The starting design is a nanobody that meets its target, a plasmid stabilization protein from Bacteroidota, mainly through the CDR2 and CDR3 loops.

Target: MVNNHFKVIWARKATEQLKQAYLYIRKDSFQNAEKVRKEILEATEKLAVNPELNPPDKYKINNDNSFRAFELFRYRVSYKITNAEVIIVRIRHTSMSPKNY

Starting nanobody: DVQLVESGGGLVQPGGSLRLSCAASGFTLSTKATGWFRQAPGKEREFIGAISGNGGTIYYAISERGRFTISRDNSKNTLYLQMNSLRPEDTAVYYCAASNRALGLYFLDEDYAYWGQGTLVTVSS

This is the structural model for those sequences.
Amino acid sequence: MVNNHFKVIWARKATEQLKQAYLYIRKDSFQNAEKVRKEILEATEKLAVNPELNPPDKYKINNDNSFRAFELFRYRVSYKITNAEVIIVRIRHTSMSPKNY
Amino acid sequence: DVQLVESGGGLVQPGGSLRLSCAASGFTLSTKATGWFRQAPGKEREFIGAISGNGGTIYYAISERGRFTISRDNSKNTLYLQMNSLRPEDTAVYYCAASNRALGLYFLDEDYAYWGQGTLVTVSS
């Protein structure tokens, strides 16, 4: 069986969105901020082996099934599957109004 | 004794390339997230990007154009920053840094426990 191992790349916008989420949570709890950051990072790392683990992102307009998303700790994480990479493109809190992209 | 030592800095003309190296001792790079920062004269230190301990995740913060590439050679216990198409505004002291943690999105100076001494890159005619 061939082992597939995608490189996980965080786009600049997603990196900034995780930073802002982390800092927001940290105002109330350092421990929760660390937990949320750690578990989001672990979940995205699993995509290196199984990028189709999550369903297509319903908020992506004209999605050819390459854009996927999952939700964790009330954050929706969106990513794109390419030939050799999983690109983390967007992180939004689920209490925000849904936005297409 | 944990140490990070940068090398490869120097004077280069605009449009040129440099590869910076960060040799680690006292720990194995594959056990820690590691990354690059830079500080231009009179400016705050700027996060460039990082690679996870297992090498499977790379984070980029400053370059949308892909001019900078982060890589690692575990057999040499060395982190690299390949810089292409260099511009005068890339002039800075470049630092490598390592976290105490294996998972790898560490975008704050405070996330990094170990720092190299820096290597100066000057981009000038």
């Amino acid at each position: 069986m061939v082992n597939n191992h995608f490189k996980v790349i965080w786009a600049r916008k997603a990196t900034e969105q995780l930073k802002q989420a982390y800092l927001y949570i940290r105002k109330d709890s350092f421990q929760n901020a660390e937990k949320v950051r750690k578990e989001i990072l672990e979940a995205t790392e699993k995509l290196a082996v199984n990028p189709e683990l999550n369903p297509p992102d319903k908020y992506k307009i004209n999605n050819d099934n390459s854009f996927r998303a999952f939700e964790l700790f009330r954050y929706r994480v969106s990513y794109k599957i390419t030939n050799a990479e999983v690109i983390i493109v967007r992180i939004r809190h689920t209490s925000m109004s849904p936005k297409n992209y | 004794d944990v140490q990070l030592v940068e090398s490869g800095g120097g004077l280069v003309q605009p449009g040129g390339s440099l590869r910076l190296s960060c040799a680690a001792s006292g720990f194995t790079l594959s056990t820690k997230a590691t990354g690059w920062f830079r500080q231009a004269p009179g400016k705050e230190r700027e996060f460039i990007g990082a690679i996870s301990g297992n090498g499977g995740t790379i984070y980029y913060a400053i370059s949308e154009r892909g001019r900078f590439t982060i890589s690692r050679d575990n057999s040499k216990n060395t982190l690299y920053l390949q810089m292409n198409s260099l511009r005068p505004e890339d002039t800075a002291v470049y630092y490598c840094a390592a976290s105490n943690r294996a998972l790898g999105l560490y975008f704050l100076d405070e996330d990094y426990a170990y720092w190299g001494q820096g290597t100066l890159v000057t981009v000038s005619s």

Numbering runs sequentially along each chain, not by an antibody scheme. In CDR2, G56 and I58 form backbone hydrogen bonds with a target strand at V8 and W10. In CDR3, L105, F107 and L108 rest against the target's helices, while R101, E110 and D111 form salt bridges with target E34, R26 and R37, respectively.

All structures and binding outcomes here are predicted by a model, not measured in a laboratory. Each round makes replacements in the parent sequence, the best nanobody so far.

## Round 1

Q: What comes of G55->Y + L105->Y + L108->V, spanning both loops?

A: The variant is less likely to bind, by the model, and is set aside. In the parent sequence, L105 contacts target L18 and L41, and L108 contacts target K19. The variant cannot be placed reliably, so contacts cannot show which replacement matters.

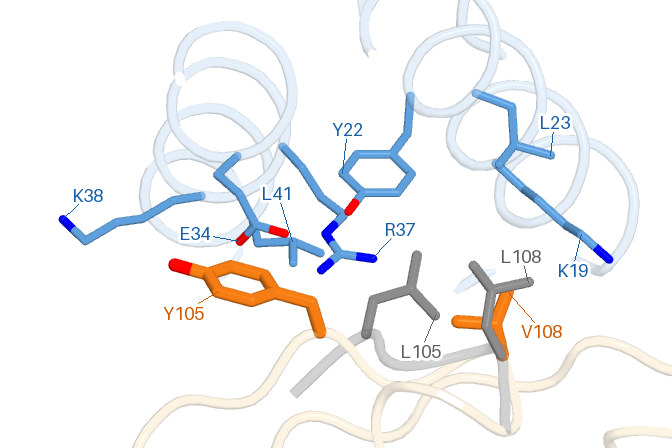
L105->Y + L108->V near target K19, R37 and L41, with old side chains gray, new ones orange and target residues blue. Dashes in these pictures mark polar contacts in a single prediction; some don't hold up in repeat predictions, and the text doesn't count them.

## Round 2

Q: How about two conservative CDR2 replacements, S52->T + Y59->F?

A: The model finds binding far more likely, and this becomes the parent sequence. T52 grazes target E45, whereas serine has no stable contact. F59 keeps target W10 but leaves L41, and binder Y60 gains a backbone hydrogen bond with target W10. Longer strand pairing may explain the gain, though neither replacement is isolated.

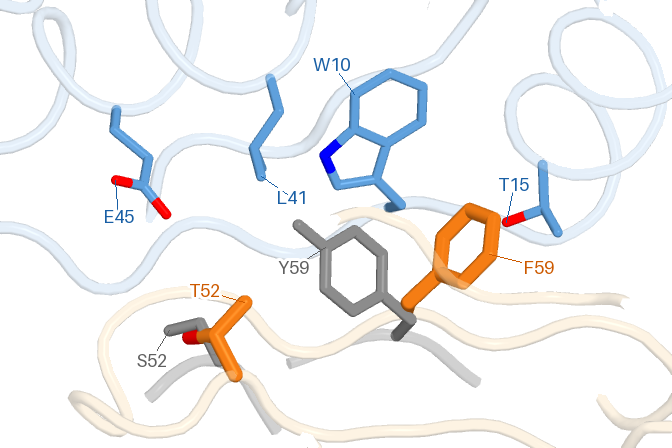
S52->T + Y59->F beside target W10, T15, L41 and E45.

## Round 3

Q: What if CDR2 gains bulk while CDR3 sheds some, with G56->I + L103->A + Y106->E?

A: Predicted binding becomes more likely, and all three are carried forward. I56 retains the backbone bond to target V8 and adds packing against V8 and E45. A103 and E106 only brush target L41 and R37, where their predecessors pack. The added CDR2 contact plausibly outweighs those losses.

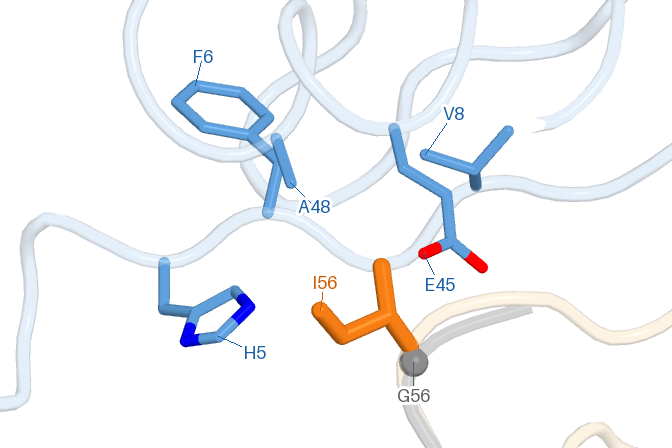
G56->I near target V8, E45 and A48.

## Round 4

Q: How do the larger, ring-bearing side chains of T52->H + I58->Y + A103->W fare?

A: By the model, they make binding less likely, so the parent sequence stays. H52 trades packing on target L41 for a hydrogen bond to E45, Y58 reaches target K7, and W103 meets target K38. However, binder T57 loses target V8 and L41, and binder L105 loses target W10. The new contacts may displace more useful hydrophobic ones.

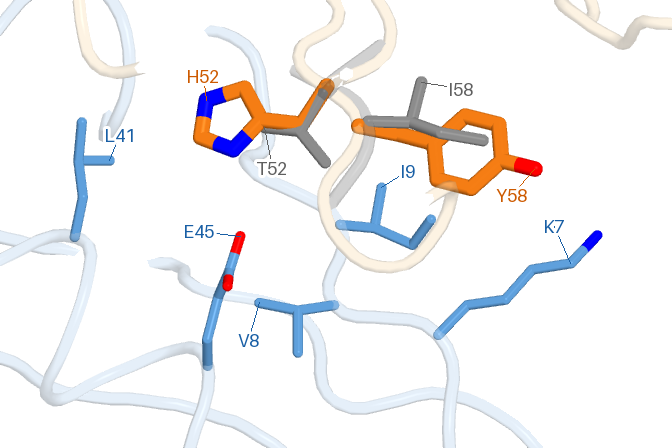
T52->H + I58->Y with target K7, I9, L41 and E45.

## Round 5

Q: What does one methyl group do in CDR2, with G55->A?

A: The modelled likelihood of binding is about the same, and glycine stays. Either residue hydrogen-bonds to target K7 through its backbone, which needs no side chain.

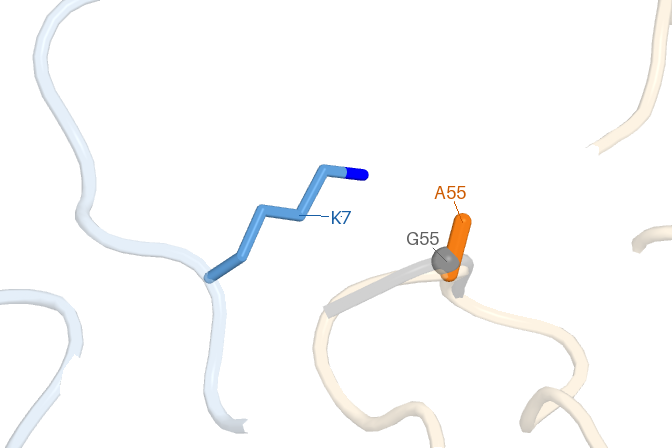
G55->A next to target K7.

## Round 6

Q: And one replacement in each loop, T57->F + L108->V?

A: This pair is far less likely to bind, by the model, and is dropped. In the parent sequence, T57 nestles against target V8 and L41 and hydrogen-bonds to E45, while L108 lies on target K19 and Y22. Phenylalanine may crowd the threonine's site, but no trustworthy pose emerges to confirm it.

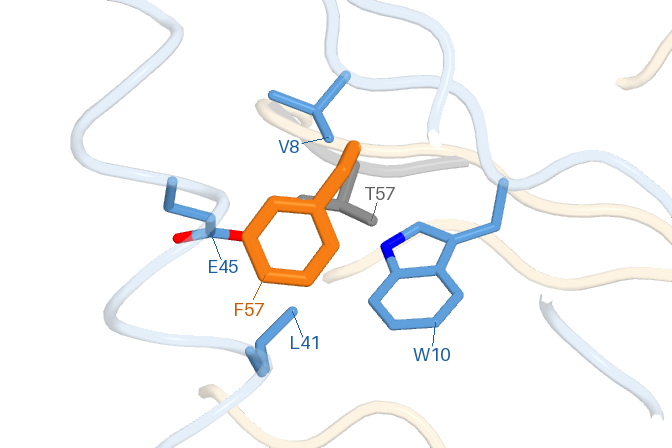
T57->F near target V8, L41 and E45, with the variant overlaid on the earlier design's pose.

## Round 7

Q: What follows from T57->M + G104->K + E106->D?

A: The model rates binding less likely, and none is kept. M57 retains packing but lacks threonine's hydrogen bond to target E45. In CDR3, K104 and D106 gain salt bridges with target E34 and R37, though the lysine also approaches that positive arginine. The missing bond or the repulsion could be responsible.

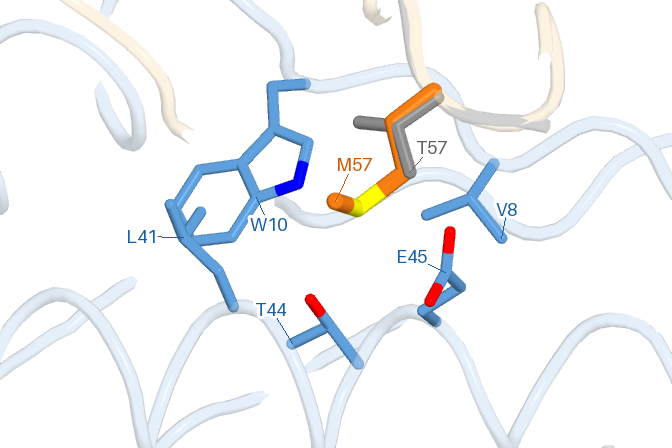
T57->M among target V8, W10, L41 and E45.

## Round 8

Q: What about E106->D alone?

A: Predicted binding is essentially unchanged, so E106 remains. Both acids merely skim target R37. This points toward the other replacements as the source of the previous round's decline.

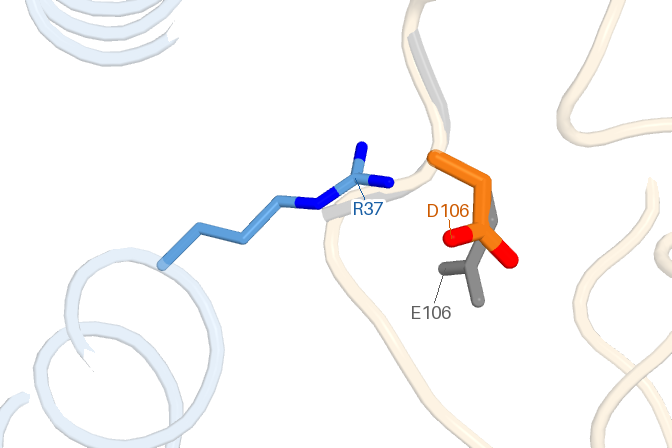
E106->D beside target R37.

## Round 9

Q: What happens when I56->G + F59->Y restores two starting residues?

A: Binding is less likely in the model, and the parent sequence holds. G56 loses the backbone bond to target V8 and most contact with V8 and E45, while Y59 still meets target W10. Binder N54 and G55 also lose hydrogen bonds, suggesting that glycine loosens this stretch of CDR2.

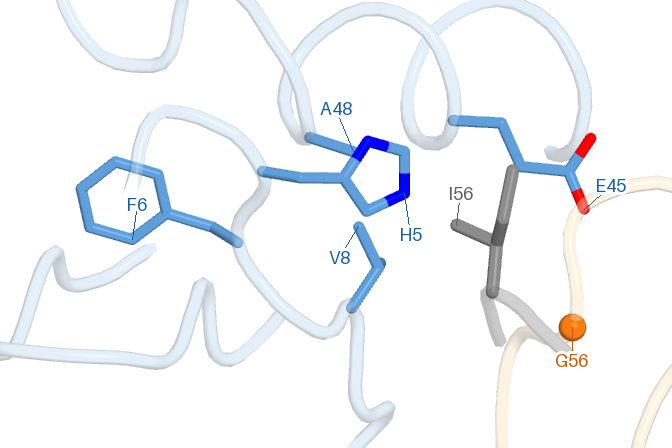
I56->G near target V8, E45 and A48.

## Round 10

Q: Suppose that position grows instead, with I56->W?

A: The model sees about the same chance of binding, and isoleucine stays. Tryptophan keeps the backbone bond but shifts its packing from target V8 and E45 to H5, A48 and V49, apparently an even exchange.

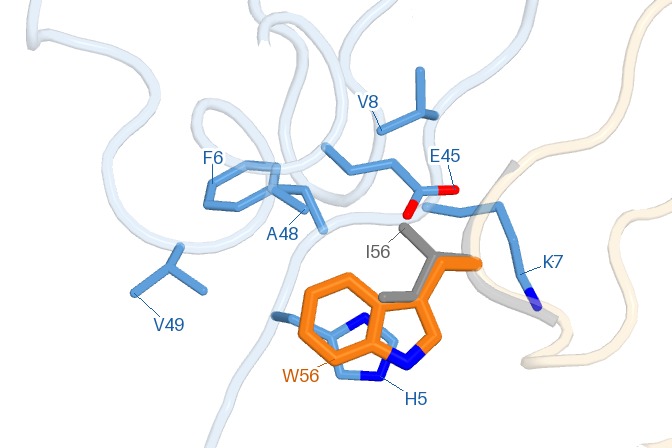
I56->W with target H5, V8, A48 and V49.

## Round 11

Q: Where does T57->H + F107->V + L108->E lead?

A: It leads to a variant predicted far less likely to bind, which is discarded. Besides altering T57, it removes the F107 ring from target L18, K19, Y22 and R37 and puts a charge next door. Without a dependable pose, the cause stays unresolved.

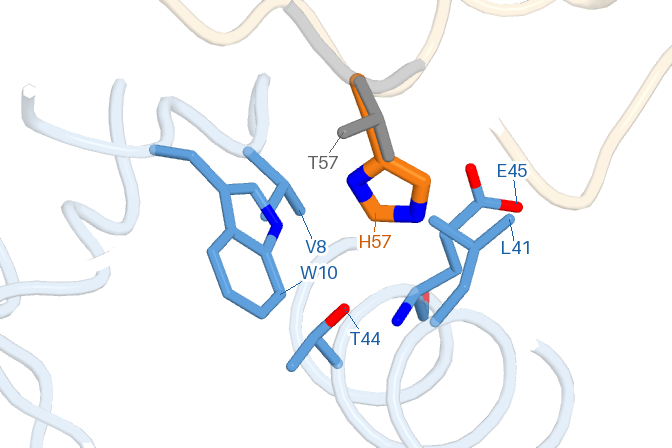
T57->H near target V8, L41 and E45, with the variant superposed on the earlier design's pose.

## Round 12

Q: What does F59->Y do by itself?

A: It makes binding more likely, by the model, and joins the parent sequence. Both rings lie against target W10, so the contacts do not explain the gain. Round 9 differs from this variant only by I56->G, which implicates glycine in that decline. The result also hints that T52 drives the gain in round 2.

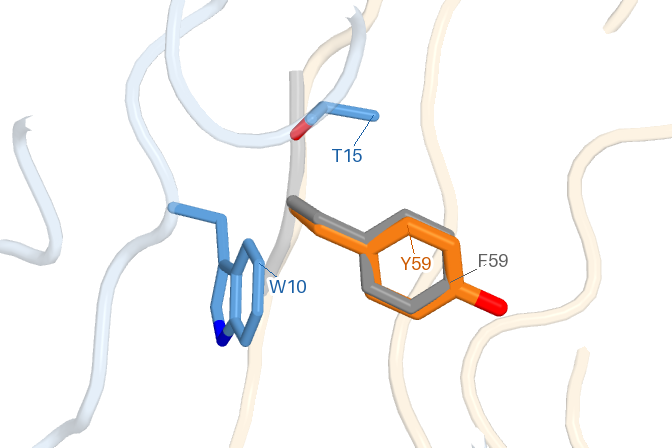
F59->Y beside target W10 and T15.

## Round 13

Q: How does an acid in CDR3 fare, with L105->D?

A: Modelled binding becomes far less likely, and leucine is retained. L105 contacts target W10, L18 and L41, a hydrophobic patch spanning strand and helices. Aspartate abandons it and forms a salt bridge with target R37, which seemingly cannot repay the lost nonpolar packing.

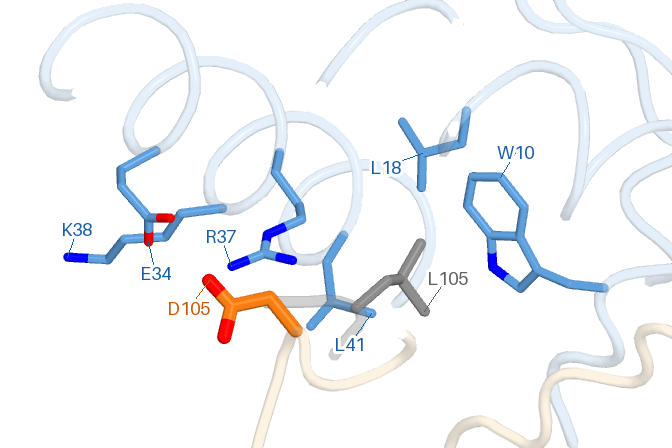
L105->D among target W10, L18, R37 and L41.

## Round 14

Q: What would you expect from G55->A + T57->P + G104->R?

A: The model judges it far less likely to bind and finds no reliable placement, so it is dropped. G55->A alone is neutral in an earlier parent sequence. Proline removes the hydroxyl available to target E45 and may distort the paired strand, while R104 could repel target R37 and K38.

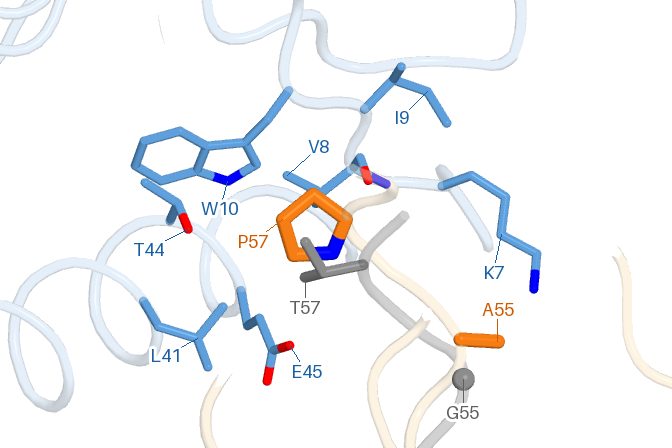
G55->A + T57->P near target K7, V8 and E45, with the variant laid over the earlier design's pose.

## Round 15

Q: What is the effect of removing a CDR3 charge with R101->S?

A: The variant is about as likely to bind, by the model, and R101 stays. The salt bridge to target E34 disappears, while binder E64 gains one with target R12. Either the first contributes little or the second compensates.

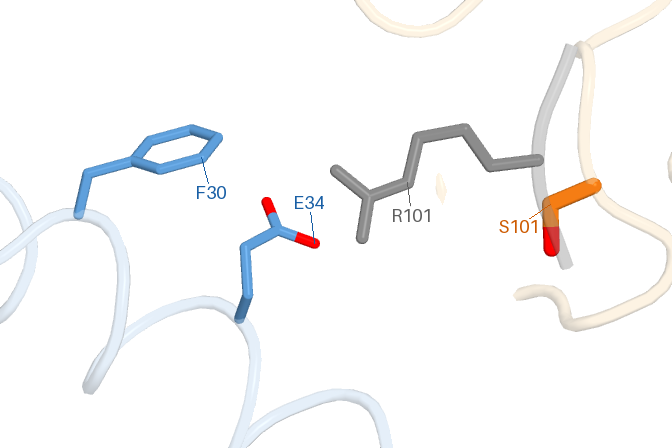
R101->S near target F30 and E34.

## Round 16

Q: How does I56->Y + G104->I + F107->V compare?

A: Its predicted chance of binding is far lower, so the parent sequence stands. Y56 reaches target H5 but loses the backbone bond to V8. I104, like glycine, makes only glancing contacts, and V107 gives up the packing on target L18, K19 and Y22. Either loop could account for the decline.

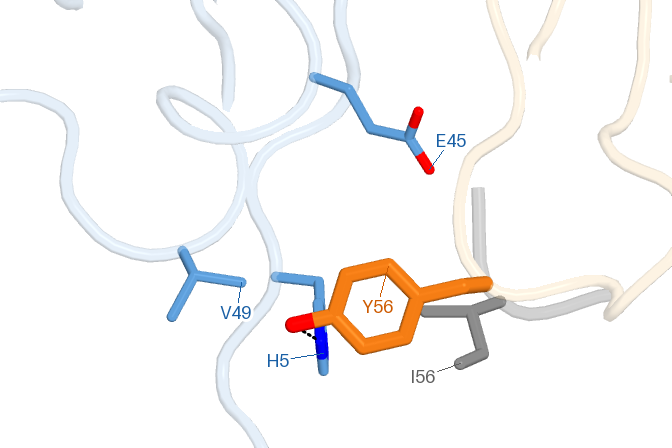
I56->Y near target H5, E45 and V49, with the old binder overlaid on the new pose.

## Round 17

Q: What about F107->E on its own?

A: By the model, binding is far less likely, and phenylalanine stays. Glutamate forms a salt bridge with target K19 but loses L18 and Y22 and sits near the target's acidic E16. This helical surface appears to favor a broad nonpolar ring over a charge.

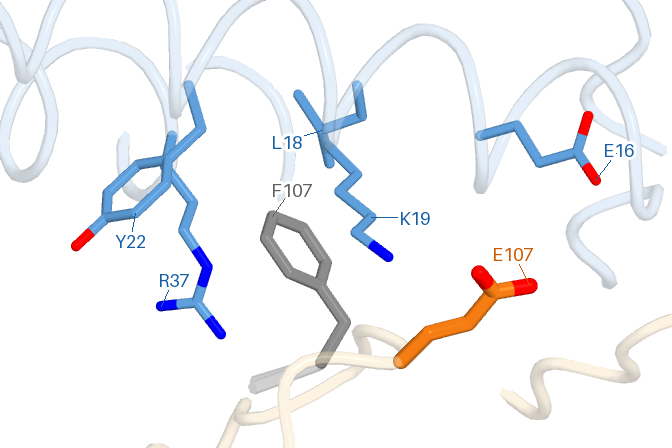
F107->E with target E16, L18, K19 and Y22.

## What the target favors

The best of the series comes from round 12: DVQLVESGGGLVQPGGSLRLSCAASGFTLSTKATGWFRQAPGKEREFIGAITGNGITIYYAISERGRFTISRDNSKNTLYLQMNSLRPEDTAVYYCAASNRAAGLEFLDEDYAYWGQGTLVTVSS

It differs from the start by S52->T + G56->I + L103->A + Y106->E and is predicted far more likely to bind, with a confidently modelled interface.

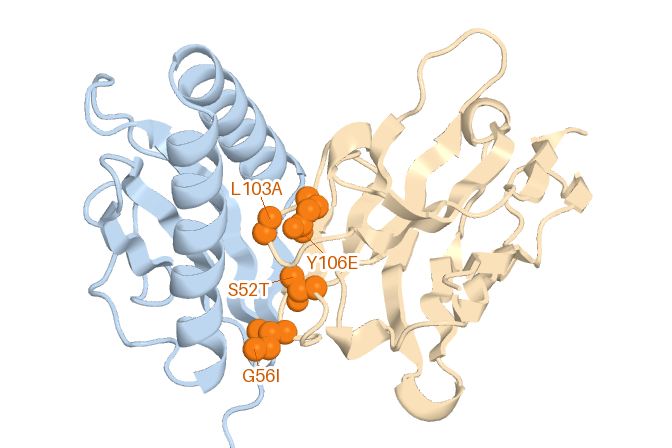
The final complex, target pale blue and binder pale orange, with side chains that differ from the start as orange spheres.

The predictions favor a binder whose backbone at positions 56, 58 and 60 pairs with the target strand at V8 and W10. Along that stretch, they prefer isoleucine or tryptophan to glycine at 56, and tyrosine to phenylalanine at 59. Threonine at 52 packs against target L41, and threonine at 57 combines packing with a hydrogen bond to target E45. Every variant replacing T57 fares worse, though each carries other replacements too.

In CDR3, the predictions favor leucine at 105 for target W10, L18 and L41, and phenylalanine at 107 for target L18, K19 and Y22. Binder position 101 tolerates serine, and 106 accepts either acid. The clearest thing to avoid, by the model, is trading the hydrophobic packing at 105 or 107 for a salt bridge.